# A nanobody interface with bacterial arsenate reductase

The target is bacterial arsenate reductase: MTATHCATIYHNPRCGTSRTTLQALQDAGYAPTIIEYLKTPPTRAELASLIAQAGLSVREAVRAKEALYQELKLDDPQVSDDALLDAMIAHPILINRPFVVTGKGVRLCRPADLVKEIL

Starting nanobody (VHH), numbered sequentially along the chain: QLQLVESGGGLVQAGGSLRLSCTASGSTYAMGWFRQGPGKEREFVAVIFGDSGSTYYVDSVKGRFTISRDNAKNTLYLQMNSLKSEDTAVYYCAARAESSEYGLQYWGKGTRVTVSS

Predicted starting complex, target first:
């Protein structure tokens, strides 16, 4: 009987990094819970916890490549962490990906090989 | 190799205040507080970044809790005011060392806070 490895991935299937990370989890014997965060976004409390456990500032968790980032002027350093969190909750595409949770911790796996730190 | 030691927990009546401390054995990029209530999963409380002083909090403690740090002493504080019974938990200090890539990799053993009605 193979032991079950518990993991959660906040996944975007259209993202190469997210797909590579998912494959790495599966190759390591995990059967991850896949949350398509664009369809089923985390709550504000859940997102704040993911970012904190990953050891990131809120700004580091925002996907700056999105056109919406500039349109909402989120690049202004005067924008507060609370405002950035609100923007990501209002517009989940702004949440960078993939966040992965295992029994060993949380990482924003960008690049994908950061997942190895929590396997 | 970072060591974290919490102190300041105790029994306090609802509406009261308590100040937690956490001393780190070395420099950190980020420090934070997490808590685990009876029968609950560990939840995020607050985090502070050493380089910017930037902070953020879980919504349930905003306006009541203040995170701060004294860089000269490598010490993190959590000032908890207007305590409620739902704040009863073991409070854990967590840190990201300056040499770490990402992740709060270091955790203290926790300090217990009990808020009585």
């Amino acid at each position: 009987m193979t032991a079950t490895h518990c993991a959660t991935i906040y996944h975007n299937p259209r993202c190469g990094t997210s797909r590579t990370t998912l494959q790495a989890l599966q190759d390591a014997g995990y059967a991850p819970t896949i949350i398509e965060y664009l369809k089923t976004p985390p709550t504000r409390a859940e997102l704040a916890s993911l970012i904190a456990q990953a050891g990131l500032s809120v700004r580091e968790a925002v996907r700056a490549k999105e056109a919406l980032y500039q349109e909402l002027k989120l690049d202004d350093p005067q924008v507060s962490d609370d405002a950035l969190l609100d923007a990501m909750i209002a517009h989940p595409i702004l949440i960078n990906r993939p966040f992965v949770v295992t029994g060993k911790g949380v990482r924003l796996c960008r690049p994908a090989d950061l997942v190895k730190e929590i396997l | 190799q970072l060591q974290l030691v919490e102190s300041g927990g105790g029994l306090v009546q609802a509406g009261g205040s308590l100040r937690l401390s956490c001393t780190a054995s070395g420099s950190t990029y980020a420090m934070g507080w997490f808590r685990q209530g009876p029968g609950k999963e560990r939840e995020f409380v607050a985090v502070i970044f050493g380089d910017s002083g930037s902070t953020y909090y879980v919504d349930s403690v905003k306006g009541r809790f203040t995170i701060s740090r004294d860089n000269a002493k490598n010490t993190l504080y959590l000032q908890m005011n207007s305590l409620k019974s739902e704040d009863t938990a073991v409070y854990y200090c967590a840190a990201r060392a300056e040499s770490s890539e990402y992740g709060l990799q270091y955790w203290g053993k926790g300090t217990r806070v009990t808020v009585s009605s």

Every structure here, and every gain, loss or lack of change in binding, is a computational estimate rather than a measurement.

## Around the target's A52 and L56

The first step is Y102G in the binder, where Y102 rests against target L56 and L114 and hydrogen-bonds through its backbone to target R107. Predicted binding after the replacement is worse than that of the starting design. The variant cannot be placed on the target with confidence, so the loss of the ring's packing is only a plausible cause. The starting sequence remains the working design.

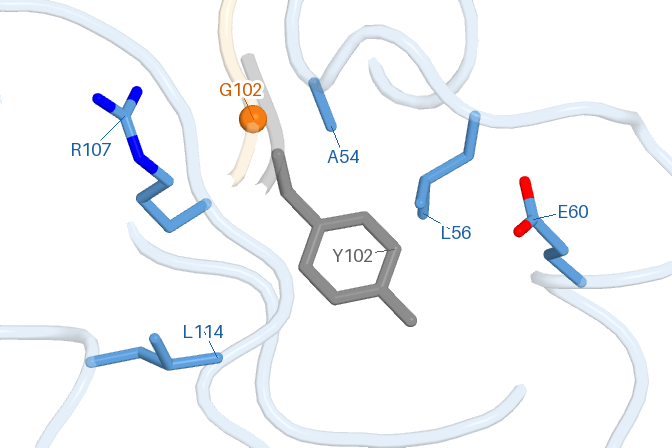
Y102G, with the old side chain in gray, the new one in orange, and target A54, L56, E60, R107 and L114 in blue. Only one of the repeated predictions is pictured each time, with dashes for its possible hydrogen bonds; the discussion ignores those that don't recur across predictions.

A30N replaces a binder alanine that has no lasting contact with the target. With this replacement, affinity is predicted to increase greatly. N30 hydrogen-bonds to the backbone of target A52 and L56, and the pose shifts: binder F44 reaches target A45, binder F49 reaches target I51 and V58, and binder L104 leaves target G55. An amide can both donate and accept hydrogen bonds, which probably suits this exposed backbone. A30N enters the working design.

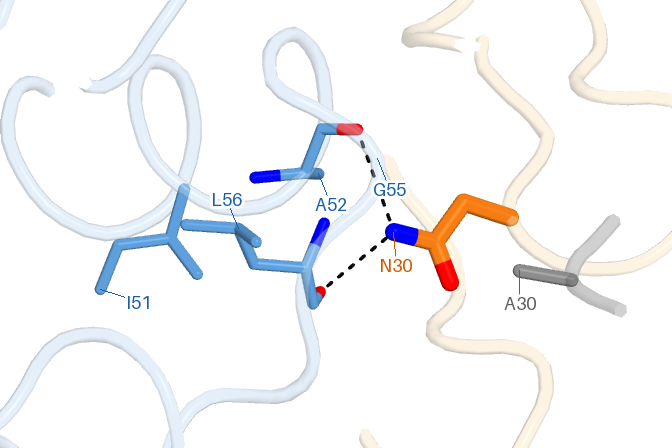
A30N beside target I51, A52, G55 and L56.

Binder F49, which now lies against target I51, A52, S57 and V58, is changed in F49N. Following this step, the binder is expected to hold the target far less tightly. N49 only grazes target L56 and S57, and the pose moves, rearranging the contacts of binder F34, F44 and Y56. A small polar group probably cannot cover this largely nonpolar patch as the ring does. F49 stays.

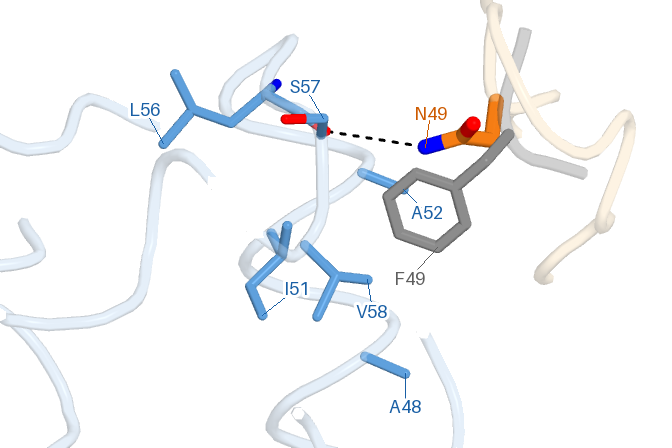
F49N among target A48, I51, A52, L56, S57 and V58.

N30D puts a carboxylate in place of the binder amide that bonds to the backbone of target A52 and L56. Computed binding is far worse than that of the working design, and no reliable pose emerges. Aspartate has nearly the same shape, but its charged side chain cannot donate hydrogen bonds and would likely sit poorly near backbone carbonyls. N30 is kept.

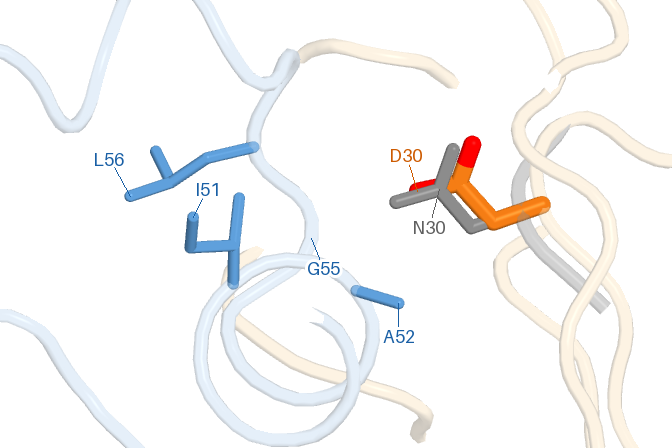
N30D laid onto the earlier design's pose, with target I51, A52, G55 and L56.

V47T alters the binder valine that sits against target A52. In this case, modelled affinity drops sharply. T47 still touches that alanine, but binder N30 loses its bond to it, and binder F44 and F49 part from target A45 and S57, respectively. Exchanging a methyl for a hydroxyl may unsettle a close nonpolar fit on which the neighbors depend. The working design keeps V47.

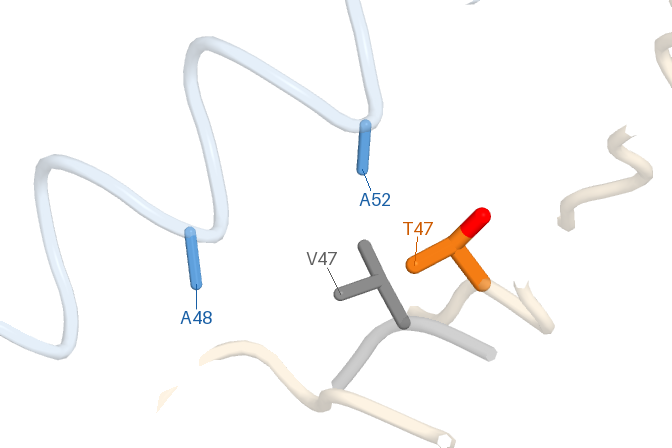
V47T next to target A48 and A52.

## Near the target's E117 and D81

In the working design, binder Y102 leans on target R107 and E117. The next step is Y102R, after which the binder is predicted to bind more tightly. R102 lies along target E117 and forms a salt bridge with it. A long, positively charged side chain appears to match this acidic helix residue better than the neutral ring does. Y102R is carried forward with A30N.

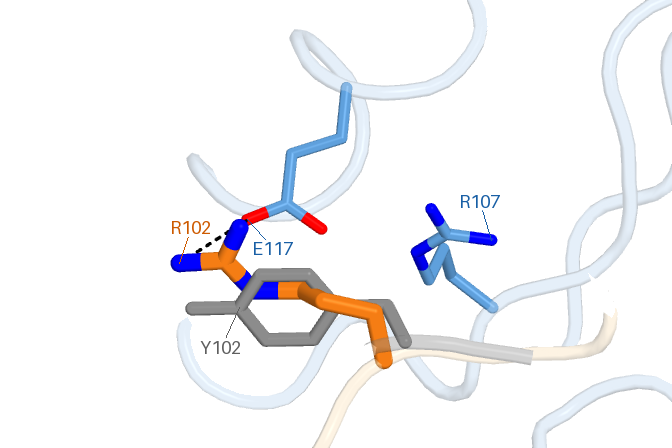
Y102R with target R107 and E117.

S54F replaces a binder serine that touches target D81 and hydrogen-bonds to it. Predicted binding is much worse than that of the working design. F54 makes only glancing contact with target D81 and D82, and binder D51 comes away from target S57. The likely trouble is that a bulky nonpolar ring offers these carboxylates no hydrogen bond. S54 stays.

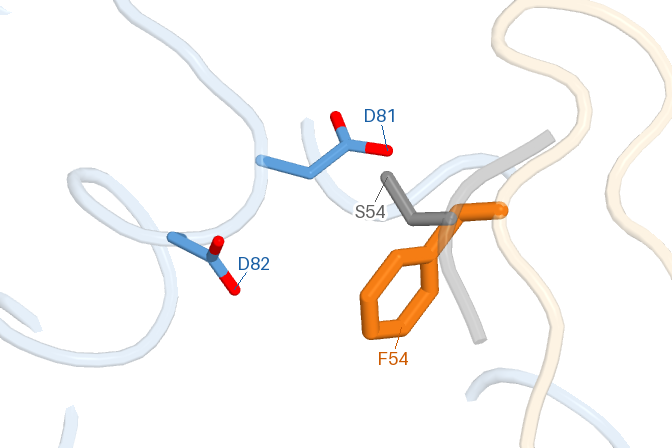
S54F near target D81 and D82.

Binder D51 rests on target S57, close to the like charge of target D81. In the event of D51Y, affinity is expected to decrease. Y51 finds no stable partner on the target, and binder N30 slips off target G55. Any relief from charge repulsion seems to be outweighed by the lost packing, and D51 is retained.

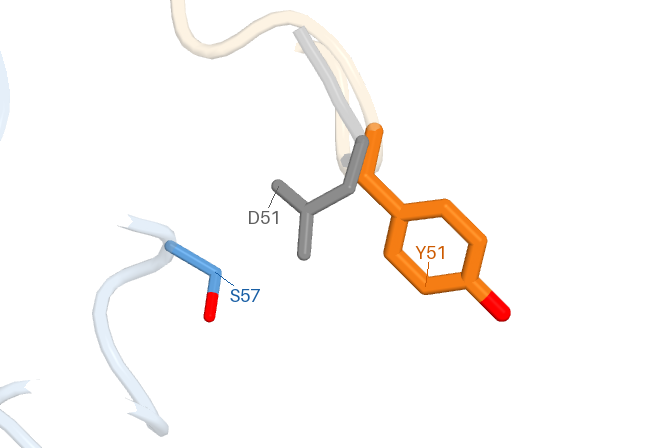
D51Y beside target S57.

## The target's central loop and the flank around R107

N30M replaces the binder asparagine that bonds to the backbone of target A52 and L56 and touches target G55. Following it, the modelled binder binds far less tightly. M30 lies against target G55 and L56 without those bonds. Binder Y56 gains a hydrogen bond to target R44 and binder R96 a salt bridge to target E60, while binder F49 and D51 lose some packing. The new contacts apparently cannot make up for the amide, and N30 remains.

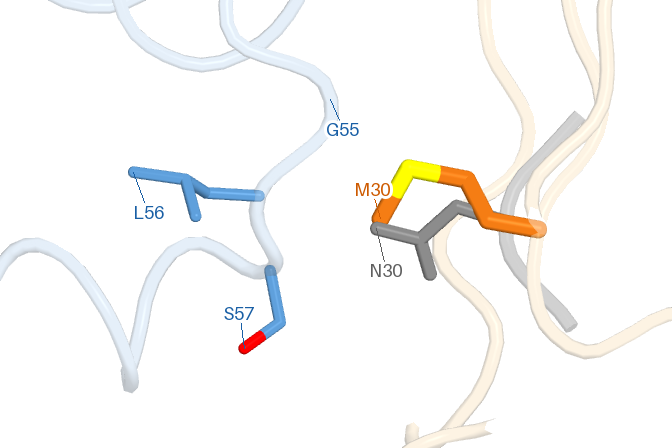
N30M with target G55, L56 and S57, the old binder laid onto the new pose.

R102K exchanges the binder arginine, which lies along target E117 and forms a salt bridge to it, for lysine. Computed binding is about on par with that of the working design. K102 still touches target E117, though without a defined salt bridge. This suggests that length and positive charge matter more here than one exact pairing. The working design keeps R102.

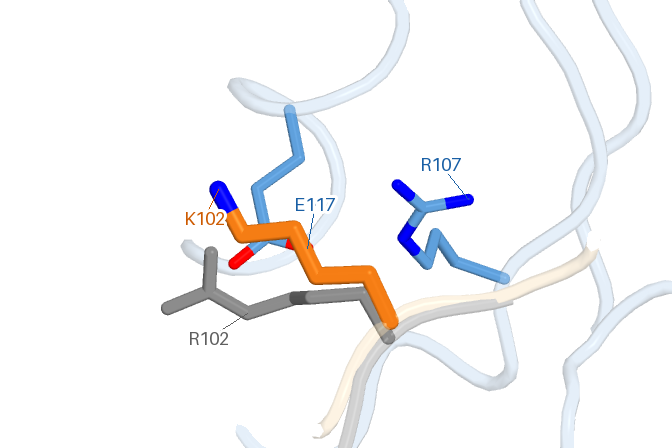
R102K with target R107 and E117.

V47S returns to the binder valine that meets target A52. With serine there, predicted affinity falls steeply. The variant has no dependable pose from which to read contacts. Both serine and threonine bring a hydroxyl and reduce the nonpolar surface, so the position probably needs a fully hydrophobic side chain. V47 stays.

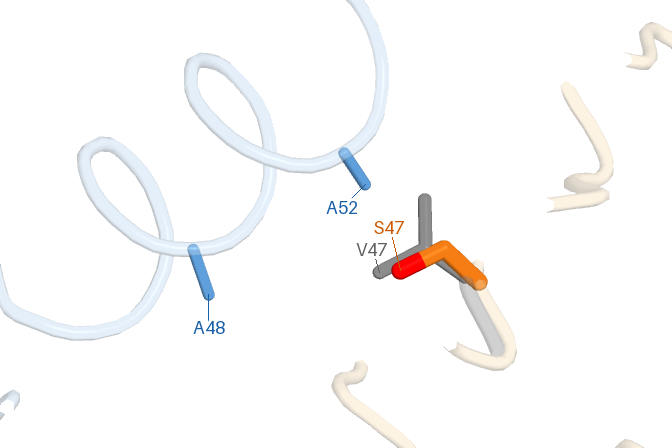
V47S laid onto the earlier design's pose, near target A48 and A52.

Binder L104 touches target Q53, and the two share a backbone hydrogen bond. Following L104K, the binder is expected to bind more tightly. K104 itself only brushes target R107. Elsewhere, binder R96 moves its hydrogen bonding from the backbone of target G55 to that of target Q53 and A54, and binder Y29 settles against target G55 as binder N30 leaves it. The lysine's own contact does not explain the gain, which may come from this rearrangement. L104K joins the working design.

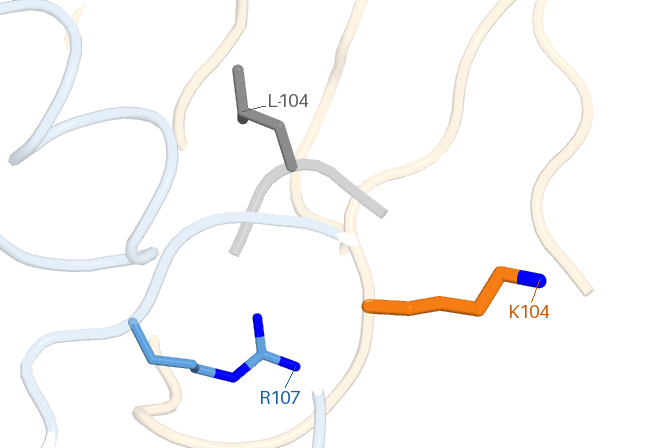
L104K with target R107, the old binder laid onto the new pose.

R102G removes a binder side chain that now forms salt bridges with target D113 and E117 and lies against target L114 and E117. Predicted binding is far worse than that of the working design. G102 has only faint contact with target R107 and E117. As in the first step, glycine presumably lacks the reach this site calls for, and here charge pairing is lost as well. R102 is kept.

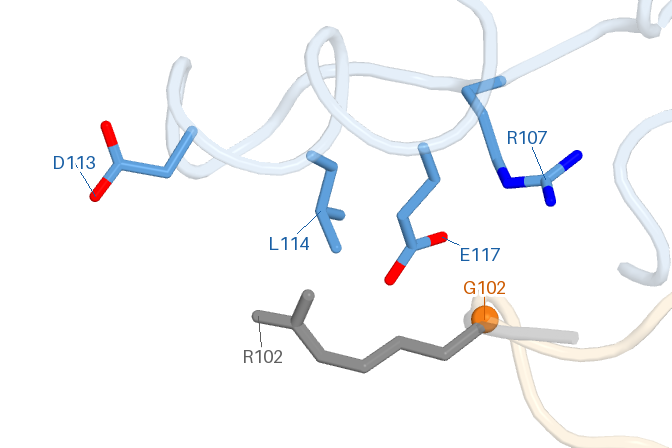
R102G among target R107, D113, L114 and E117.

## The binder's CDR2 face and CDR3 loop

S52I replaces a binder serine that hydrogen-bonds to target D81. After this step, affinity is predicted to decrease greatly. The binder takes a different pose, in which I52 just skims target K116. The lost hydroxyl and the added branched bulk probably both work against the earlier fit beside the aspartate. S52 remains.

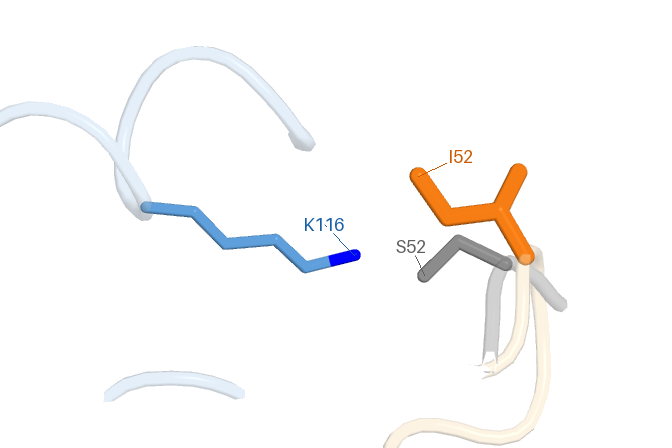
S52I with target K116, the old binder laid onto the new pose.

Binder S99 makes only light contact with target G55. Following S99D, the binder is computed to bind less tightly. D99 has no persistent target contact, binder E101 loses its backbone hydrogen bond to target R107, and binder F49 leaves target S57. The serine's own contact explains little, though a new negative charge near binder E101 might disturb the loop. S99 stays.

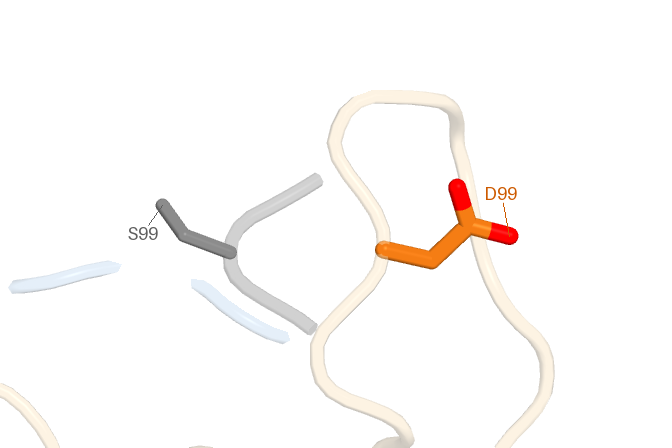
S99D, the old binder laid onto the new pose, with no target residue close enough to draw.

F49W enlarges the binder ring that covers target A48, I51, A52, S57 and V58. Modelled binding is much worse than that of the working design. W49 retains target I51, A52 and V58, but the pose shifts. Although binder R96 and R102 pick up contacts, binder N30 loses its hold on target A52 and binder Y29 leaves target G55. The indole seems too large to fit without displacing its neighbors, and F49 is retained.

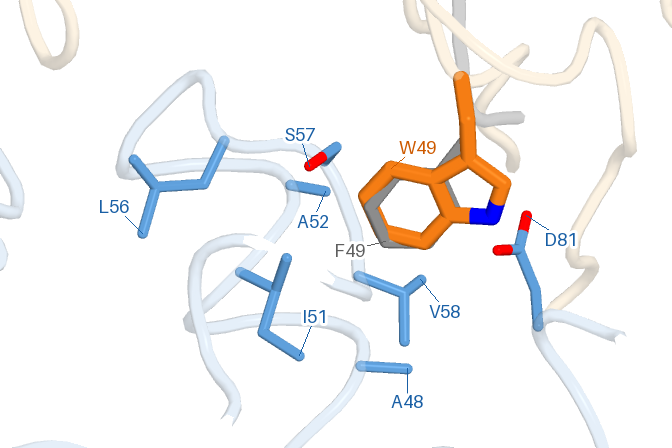
F49W among target A48, I51, A52, L56, S57, V58 and D81.

Binder Y56 lies against target A48 and L85 and hydrogen-bonds to both the backbone and side chain of target D82. In the event of Y56E, predicted affinity stays roughly where it is. E56 keeps that packing and gains a salt bridge to target R44. This may offset its like charge beside target D82 and the lost contacts, including those of binder F49 with target S57 and binder Q105 with target Q53. The working design keeps Y56.

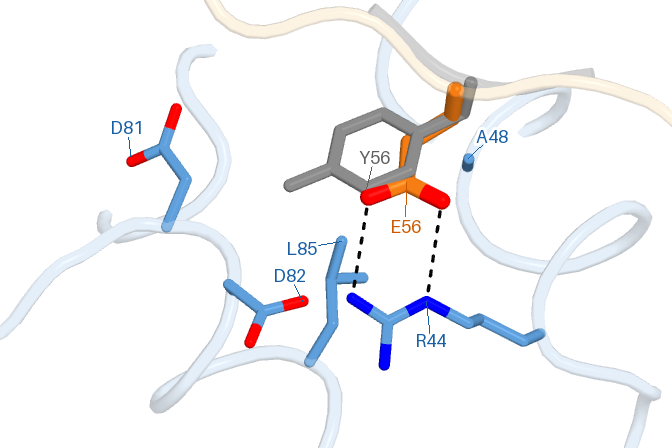
Y56E with target R44, A48, D81, D82 and L85.

Y56L replaces the same binder tyrosine, with its packing against target A48 and L85 and its bonds to target D82. Following this replacement, the binder is expected to bind far less tightly, and its placement is uncertain. Tyrosine and glutamate both offer packing surface and a polar tip, so leucine probably suffers from having no way to pair with target D82 or R44. Y56 stays.

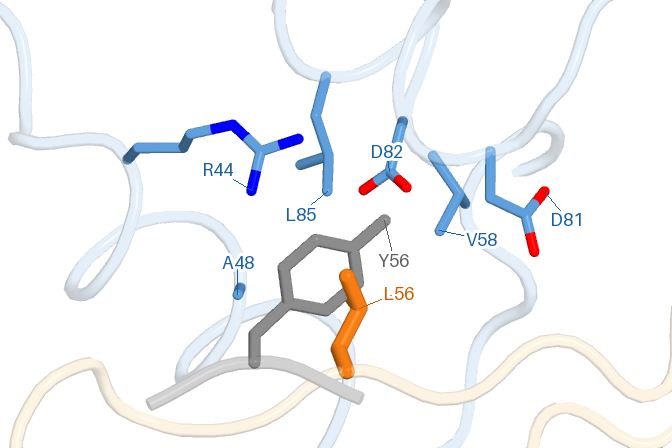
Y56L with target R44, A48, V58, D81, D82 and L85.

## The whole interface

The best design of the series carries A30N, Y102R and L104K. It is predicted to bind far better than the starting design, and its interface is modelled with confidence.

Final sequence: QLQLVESGGGLVQAGGSLRLSCTASGSTYNMGWFRQGPGKEREFVAVIFGDSGSTYYVDSVKGRFTISRDNAKNTLYLQMNSLKSEDTAVYYCAARAESSERGKQYWGKGTRVTVSS

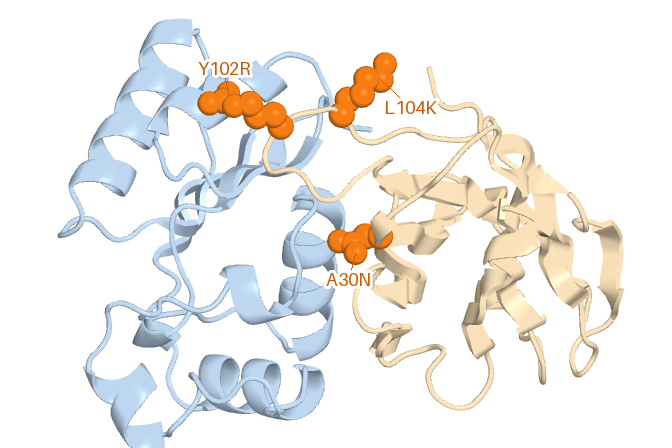
The whole final complex, with the target in pale blue, the binder in pale orange and the side chains that differ from the start as orange spheres.

At the center of the interface, the predictions favor a close fit to the target's surface from A48 to V58. Binder position 30 does best with asparagine, whose neutral amide bonds to the backbone of target A52 and L56, while alanine, aspartate and methionine all fare far worse. Beside it, the favored residues are valine at binder position 47 and phenylalanine at 49. Polar replacements at either site are best avoided, as is a larger ring at 49.

Toward the edges, the predictions favor partners for the target's charged residues. Binder position 102 prefers a long, positive side chain near target E117, either arginine or lysine, and glycine should be avoided. Serines at binder positions 52 and 54 suit target D81 much better than bulky hydrophobic residues do. Binder position 56 calls for packing combined with a polar end, which tyrosine or glutamate supplies and leucine does not.

Some preferences seem to act partly through neighboring residues: in the binder, lysine is favored over leucine at 104, serine over aspartate at 99, and aspartate over tyrosine at 51. Overall, the predictions favor a binder that satisfies the target's exposed backbone, covers the adjoining nonpolar patch without crowding it, and meets the acidic flanks with hydroxyl groups and positive charge.